# Mutating a nanobody against a PadR family protein

The target is a transcription regulator PadR N-terminal domain-containing protein from Streptosporangiaceae.

Target sequence: MSLLTKPRTLAGITGTRPMRRVLLALLTDATNLSGLILSQLAGISPARVYICLDQLELEGWITGTWQNAPYPRRRFYQLTPAGWSNAYELLGLDRSEARRG

Starting nanobody, numbered sequentially along the chain: EVQLVESGGGLVQPGGSLRLSCAASGFTFSSYAMSWVRQAPGKGLEWIGRIFTDGNTSYNPSLKSLVTISRDNSKNTLYLQMNSLRAEDTATYYCAKNLTLQEVLSGENVKLYYWGQGTTVTVSS

A model of the two together, with the target as the first chain:
Amino acid sequence: MSLLTKPRTLAGITGTRPMRRVLLALLTDATNLSGLILSQLAGISPARVYICLDQLELEGWITGTWQNAPYPRRRFYQLTPAGWSNAYELLGLDRSEARRG
Amino acid sequence: EVQLVESGGGLVQPGGSLRLSCAASGFTFSSYAMSWVRQAPGKGLEWIGRIFTDGNTSYNPSLKSLVTISRDNSKNTLYLQMNSLRAEDTATYYCAKNLTLQEVLSGENVKLYYWGQGTTVTVSS
Repeated sequence: MSLLTKPRTLAGITGTRPMRRVLLALLTDATNLSGLILSQLAGISPARVYICLDQLELEGWITGTWQNAPYPRRRFYQLTPAGWSNAYELLGLDRSEARRG
Repeated sequence: EVQLVESGGGLVQPGGSLRLSCAASGFTFSSYAMSWVRQAPGKGLEWIGRIFTDGNTSYNPSLKSLVTISRDNSKNTLYLQMNSLRAEDTATYYCAKNLTLQEVLSGENVKLYYWGQGTTVTVSS
């Protein structure tokens, strides 16, 4: 347990720093987010990002679709509607922060 | 500084329609995808949909038949058209600026989304 703060849990997902970074990347306007690109964006190892993605998929926050290509195939991830809602809530977006750049 | 101000909320009867507006300032509006979300009293946030810079939209399938998102880049304004409103659509509605990949890559403590204080829609007979 973190001695500074305990990360929040919502709908089966705990907002650890790695998880929050993955959710941040999924909330952007980017498309074709593979596990390798998410690893780069979140600044964590591929092994760790796939653990995060497996948890998110199990809890229904994301879906993966396979690249329509013969080989090699990559899986691309996007937030489900519930995932969008839960990500906003879990990350604790400060509605008053619209006044800060 | 990013500012988002929602307006157009109010009391409507069931079956009615309402158009919400989101006035944006402090950033190049035309360069960002934008989202609408809502929060019913006592409930969590519900994502409604988003509009990309090219005008393409993506909606929550459960709301797709009820809502239309549009934007007017010349007025720095995002819109949400809602039709056939029901009591369960009573909520505070927020617009949000999406982040770009560059913003995520460059910031450690960057706020994830910017949104306003919301505009309240009450659907009641």

Nothing here was measured; all structures and outcomes are computed predictions.

## Candidate 1: Leu112 to Trp

The binder's Leu112, in CDR3, rests against target Leu24, Leu91 and Leu93. Relative to the starting design, Trp is predicted to weaken the association. The binder can no longer be placed reliably, perhaps because the indole is too bulky for this leucine patch. The starting sequence remains the working design.

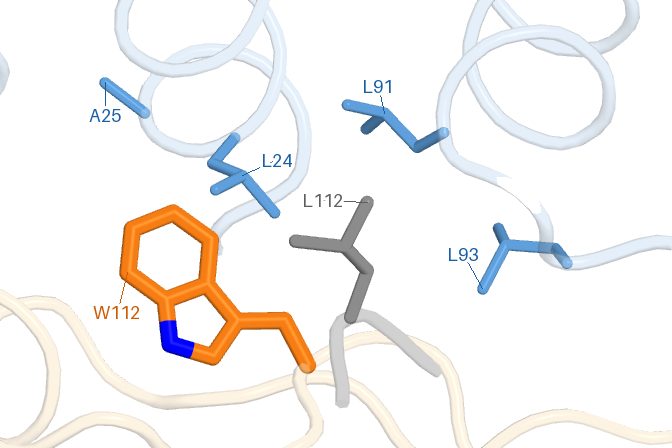
Leu112 to Trp, with the old side chain gray, the new one orange, and target Leu24, Ala25, Leu91 and Leu93 blue. These views use one predicted model apiece and draw its polar contacts as dashes; the text counts only contacts that most of the models share.

## Candidate 2: Ala33 to Ser

Ala33, in CDR1, only grazes target Asp29. Carrying Ser here, the nanobody is predicted to be a stronger binder than the working design. Ser33 hydrogen bonds to Asp29, and giving that carboxylate a partner with little added bulk probably explains the gain. The mutation is kept.

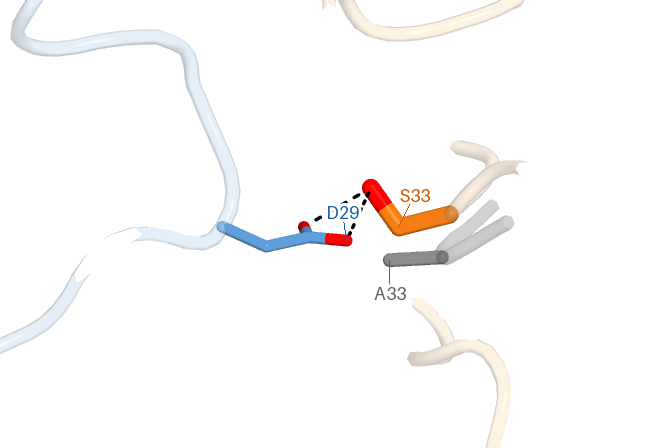
Ala33 to Ser beside target Asp29.

## Candidate 3: Leu99 to Gly and Tyr113 to Leu

In CDR3, Leu99 contacts target Leu24, while Tyr113 lies against target Tyr88 and hydrogen bonds to it. With both mutations in place, the binder is expected to bind worse.

Gly99 makes a backbone-to-backbone hydrogen bond with target Asp29, and Leu113 hardly reaches Tyr88. The binder shifts, losing its Ser33 bond to Asp29 and its Ser35 contacts with Tyr88. Either a looser loop or the missing phenol could be responsible, and neither mutation is kept.

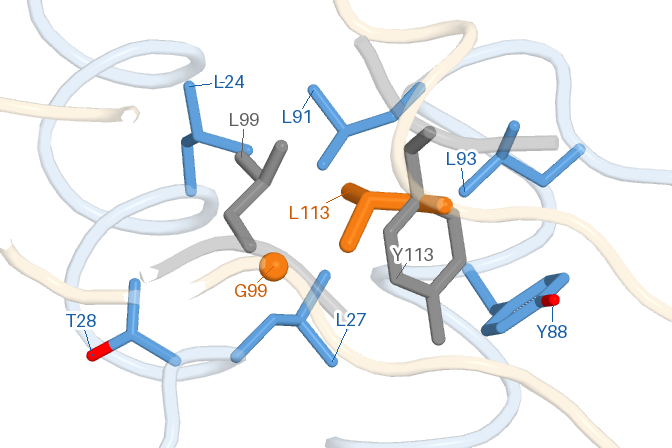
Leu99 to Gly and Tyr113 to Leu, with target residues including Leu24 and Tyr88.

## Candidate 4: Arg50 to Ser

Arg50, in CDR2, hydrogen bonds to the backbone of target Thr28 and leans on target Trp84. If it becomes Ser, the prediction is that the binder will bind far worse. No dependable arrangement of the complex emerges. Serine is presumably too short to replace either interaction, and Arg50 stays.

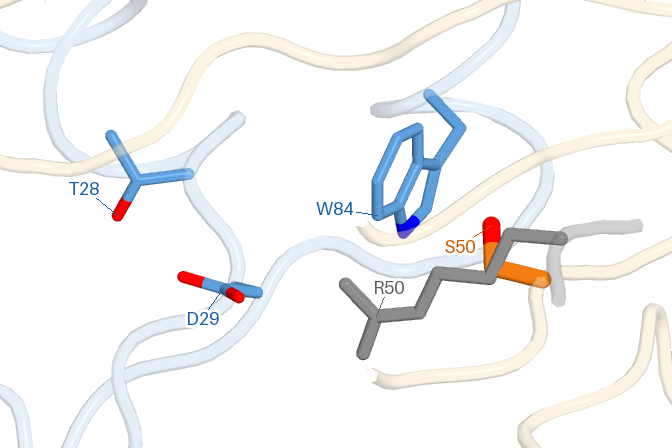
Arg50 to Ser near target Thr28, Asp29 and Trp84.

## Candidate 5: Ala96 to Tyr and Leu105 to Gln

In CDR3, Ala96 brushes target Tyr88 and Leu105 sits against target Leu41. When both mutations are introduced, the modelled complex is much weaker. Its geometry is too uncertain to assign contacts. Crowding near Tyr88 and a polar amide beside Leu41 are both possible causes, and the pair is dropped.

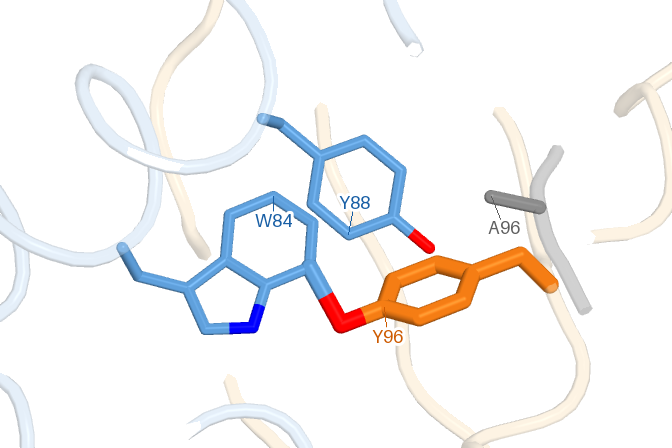
Ala96 to Tyr near target Trp84 and Tyr88.

## Candidate 6: Lys111 to Gly

Lys111, in CDR3, has no consistent contact with the target. All told, the Gly variant is predicted to bind far more weakly.

Gly111 has no regular partner either. Binder Trp115 gains contact with target Asp94, but binder Ser35 and Trp47 lose packing against target Tyr88, as does binder Val104 against target Ala25. Contacts at the mutated site cannot explain this; glycine may let the loop lose its shape. Lys111 stays.

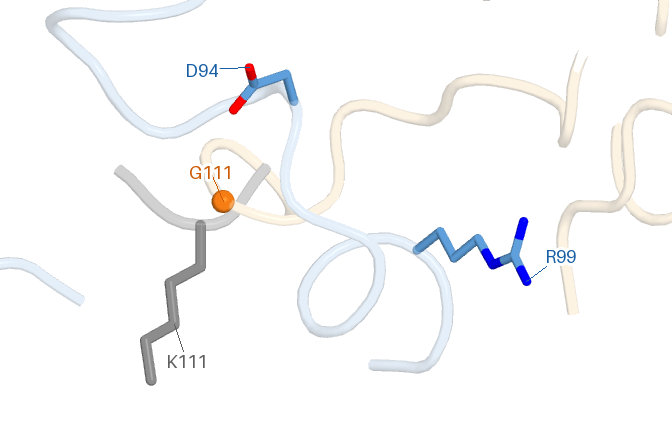
Lys111 to Gly with target Asp94 and Arg99.

## Candidate 7: Phe52 to Met and Gly107 to Leu

Phe52, in CDR2, lies against target Asp29, and Gly107, in CDR3, skims target Arg21. Relative to the working design, the pair strengthens the predicted association.

Met52 keeps the Asp29 contact, while Leu107 lightly touches target Arg17, Arg21 and Leu41. Flexible methionine may fit better, or leucine may steady the loop, but the contacts do not settle which matters. Both are carried forward.

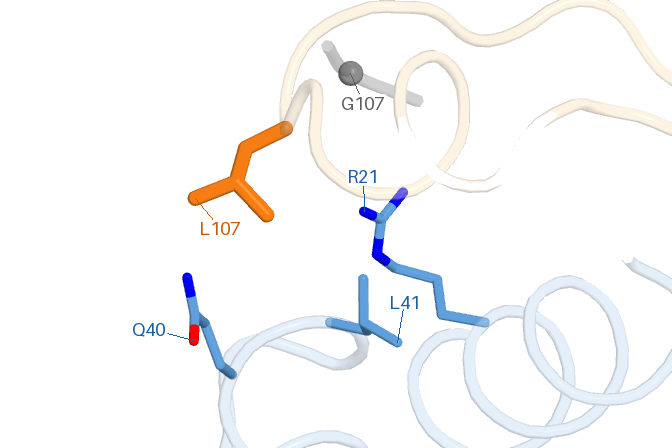
Gly107 to Leu near target Arg21, Gln40 and Leu41.

## Candidate 8: Ala96 to Tyr and Leu105 to Val

Binder Ala96 now rests on target Tyr88, and binder Leu105 still meets target Leu41. Carrying both mutations, the nanobody is expected to be a weaker binder.

Tyr96 still contacts Tyr88, but Val105 loses its hold on Leu41 and the binder repositions. Valine may be too short, or tyrosine may need room that only a shift provides. Neither is kept.

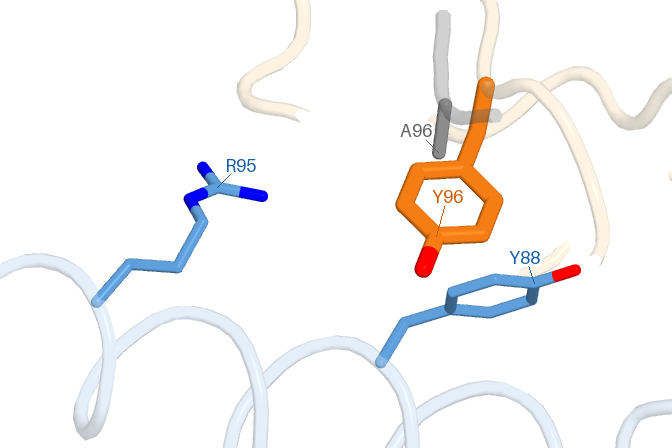
Ala96 to Tyr with target Tyr88 and Arg95.

## Candidate 9: Asn98 to Asp and Leu99 to Asn

In CDR3, Asn98 hydrogen bonds to target Tyr88 and Leu99 touches target Leu24. With these mutations in place, computed binding is far worse. The binder has no well-defined placement. Both a new charge and a new amide could be costly to strip of water on this largely nonpolar surface. The working design is unchanged.

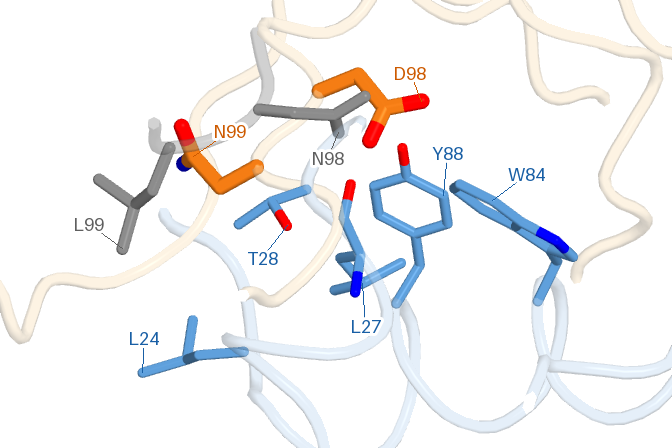
Asn98 to Asp and Leu99 to Asn, overlaid on the earlier pose near target Leu24, Trp84 and Tyr88.

## Candidate 10: Met52 to Arg and Leu101 to Trp

Binder Met52 contacts target Asp29, while Leu101, in CDR3, nestles against target Ala30 and Leu41. If both mutations are made, the binder is predicted to bind far worse.

Arg52 forms a salt bridge with Asp29, but Trp101 only grazes target Thr28 and Leu41, and binder Ser35, Leu45 and Trp47 lose contacts along the helix bearing target Tyr88. A poorly fitting indole may outweigh the new charge pair, although the effects cannot be separated. Both are discarded.

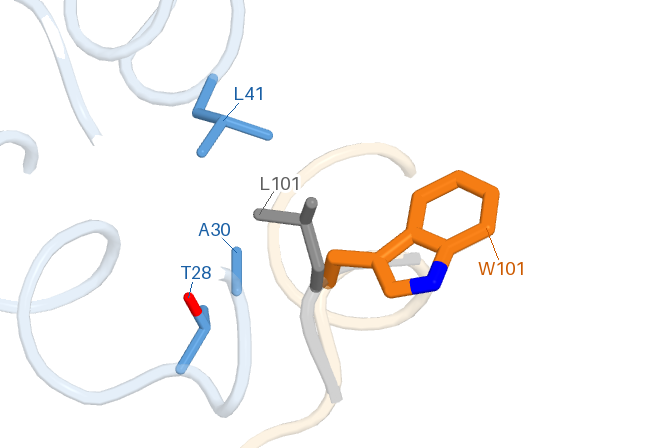
Leu101 to Trp near target Thr28, Ala30 and Leu41.

## Candidate 11: Thr100 to Gln

Thr100, in CDR3, makes only glancing contact with target Thr28. When Gln is introduced, the modelled complex is about as tight as before. Gln100 touches Thr28 just as lightly, suggesting that neither side chain contributes much. The working design retains Thr100.

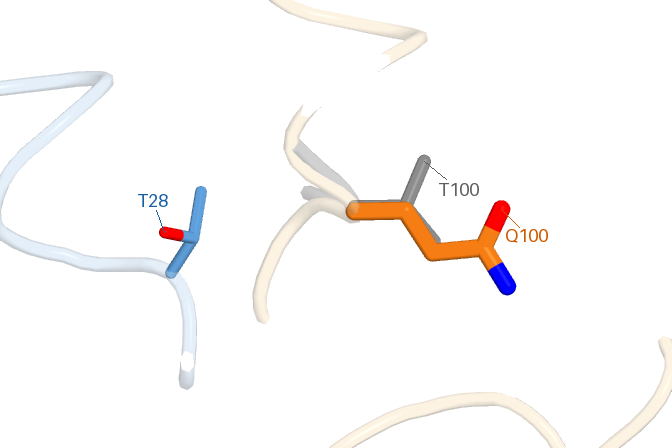
Thr100 to Gln beside target Thr28.

## Candidate 12: Tyr113 to Lys

In the working design, Tyr113 now lies against target Leu27. All told, the Lys variant is expected to bind more weakly.

Lys113 instead contacts target Asp94 and forms a salt bridge with target Glu97. Binder Val110 and Leu112 gain packing against target Leu24, while binder Val104 loses target Leu41. The salt bridge probably fails to repay the loss of the aromatic ring, and Tyr113 stays.

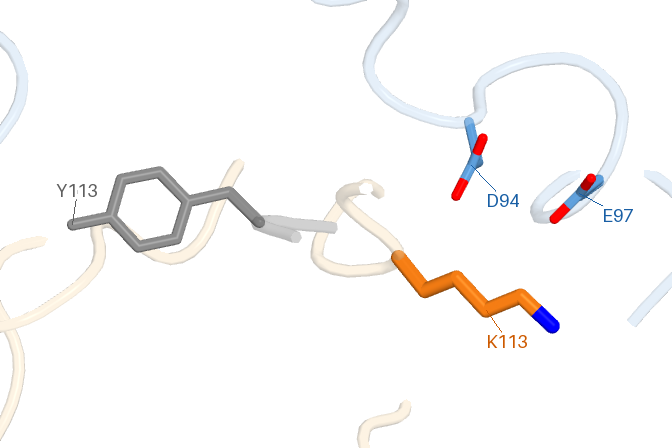
Tyr113 to Lys near target Asp94 and Glu97, with the old binder overlaid on the new pose.

## Candidate 13: Met52 to Phe and Tyr113 to Ser

Binder Met52 and Tyr113 contact target Asp29 and Leu27, respectively. Relative to the working design, these mutations weaken the computed association.

Phe52 scarcely meets Asp29, and Ser113 has no lasting contact. Binder Trp115 gains a hydrogen bond to the backbone of target Leu93, but packing against target Tyr88 and Ala25 is reduced. Losing the tyrosine ring is a plausible cause, as in candidate 12, though Phe52 may contribute. Neither is kept.

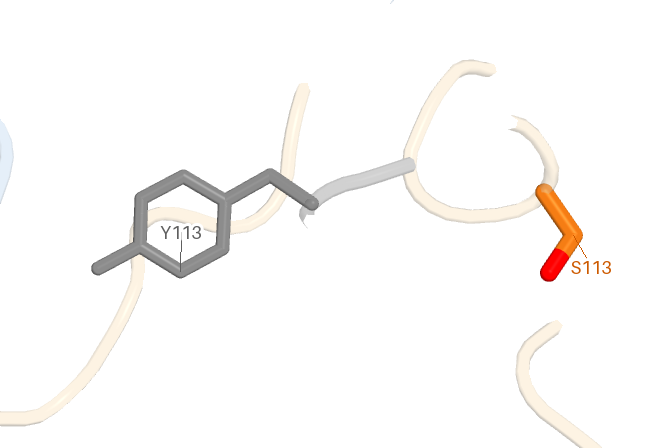
Tyr113 to Ser, with the old binder overlaid on the new pose.

## Candidate 14: Leu105 to Asn

Binder Leu105 makes a hydrophobic contact with target Leu41. Carrying Asn, the nanobody is predicted to be a weaker binder. Asn105 still reaches Leu41, but the neighboring binder Val104 no longer does. An amide is likely a poorer partner for leucine, even when the two touch. Leu105 is retained.

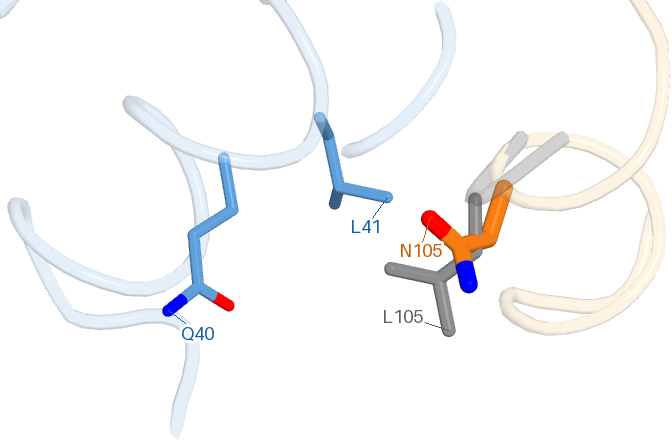
Leu105 to Asn near target Gln40 and Leu41.

## Candidate 15: Leu99 to Pro

Binder Leu99 rests against target Leu24. With Pro in its place, the binder is expected to bind better.

Pro99 contacts target Leu24, Leu27 and Thr28. Binder Leu112 and Tyr113 also close onto Leu24, and Tyr113 hydrogen bonds to the backbone of target Leu91. Proline is nonpolar and restricts the backbone, so it may hold CDR3 in a shape that fits this helix. It joins the working design.

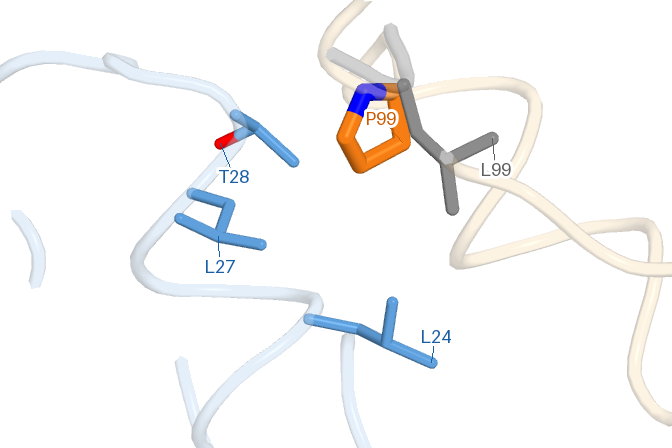
Leu99 to Pro with target Leu24, Leu27 and Thr28.

## Candidate 16: Val104 to Asp

Val104, in CDR3, sits among target Leu24, Ala25 and Leu41, and its backbone hydrogen bonds to target Arg21. If it becomes Asp, predicted binding is far worse.

Asp104 holds no stable contact, although binder Leu105 gains target Ala25 and binder Trp115 gains target Tyr88. Burying a carboxylate in this hydrophobic patch is probably too costly. Val104 stays.

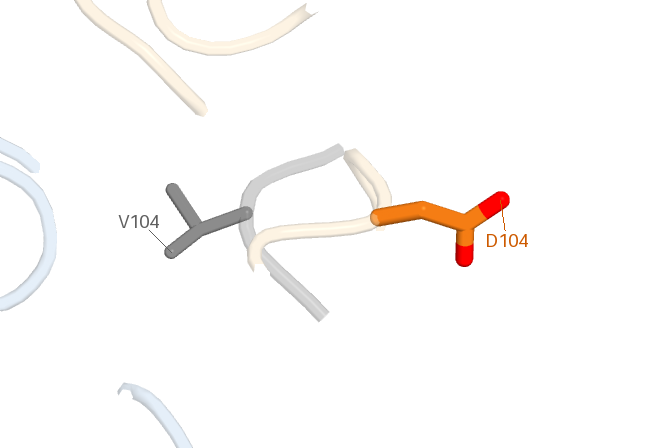
Val104 to Asp, with the old binder overlaid on the new pose.

## Candidate 17: Ser33 to Ala and Pro99 to Gly

Binder Ser33 hydrogen bonds to target Asp29, and binder Pro99 lies on target Leu24, Leu27 and Thr28. When both mutations are introduced, the modelled complex is weaker.

Ala33 only brushes Asp29, while Gly99 bonds to it backbone to backbone. The binder moves, its Val37 trading target Tyr88 for Trp84 and its Ser35 losing Tyr88. The similar shift in candidate 3 suggests that glycine favors another seating, but the missing hydroxyl may also matter. Neither mutation is kept.

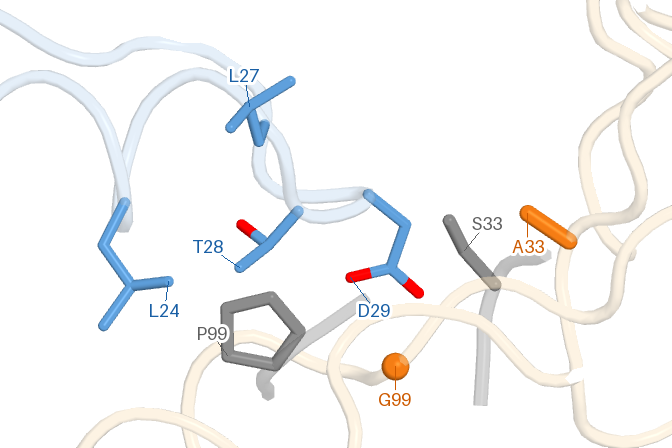
Ser33 to Ala and Pro99 to Gly, with target Leu24, Leu27, Thr28 and Asp29.

## The final design

The best design combines Ala33 to Ser, Phe52 to Met, Leu99 to Pro and Gly107 to Leu. It is predicted to bind far better than the starting nanobody, with a confidently modelled interface.

Final sequence: EVQLVESGGGLVQPGGSLRLSCAASGFTFSSYSMSWVRQAPGKGLEWIGRIMTDGNTSYNPSLKSLVTISRDNSKNTLYLQMNSLRAEDTATYYCAKNPTLQEVLSLENVKLYYWGQGTTVTVSS

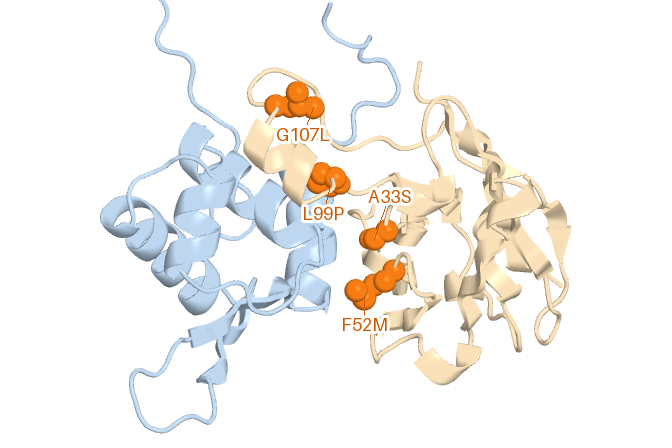
The final complex, with the target pale blue, the binder pale orange and the mutated side chains as orange spheres.

## What this target wants from a binder

The predictions favor nonpolar CDR3 side chains over the target surface around Leu24, Ala25 and Leu41. On the binder, that means rigid Pro99, aliphatic Leu101, Val104, Leu105 and Leu112, and aromatic Tyr113.

Around target Asp29, they favor a small hydrogen bond donor at binder position 33 and the long, positive Arg50, which forms a salt bridge with Asp29 in the final model. Binder Met52 and Leu107 are supported only as a pair. Target Tyr88 is held by hydrogen bonds from binder Ser35 and Asn98 and by framework Val37, Leu45 and Trp47, and reduced packing there often accompanies weaker predicted binding.

The predictions argue against Asp at binder position 104, Asn at 105, Trp at 112, Lys at 113 and shortening Arg50 to Ser. They also disfavor new glycines in CDR3, even at Lys111, which has no steady target contact, and new salt bridges that come at the expense of hydrophobic packing.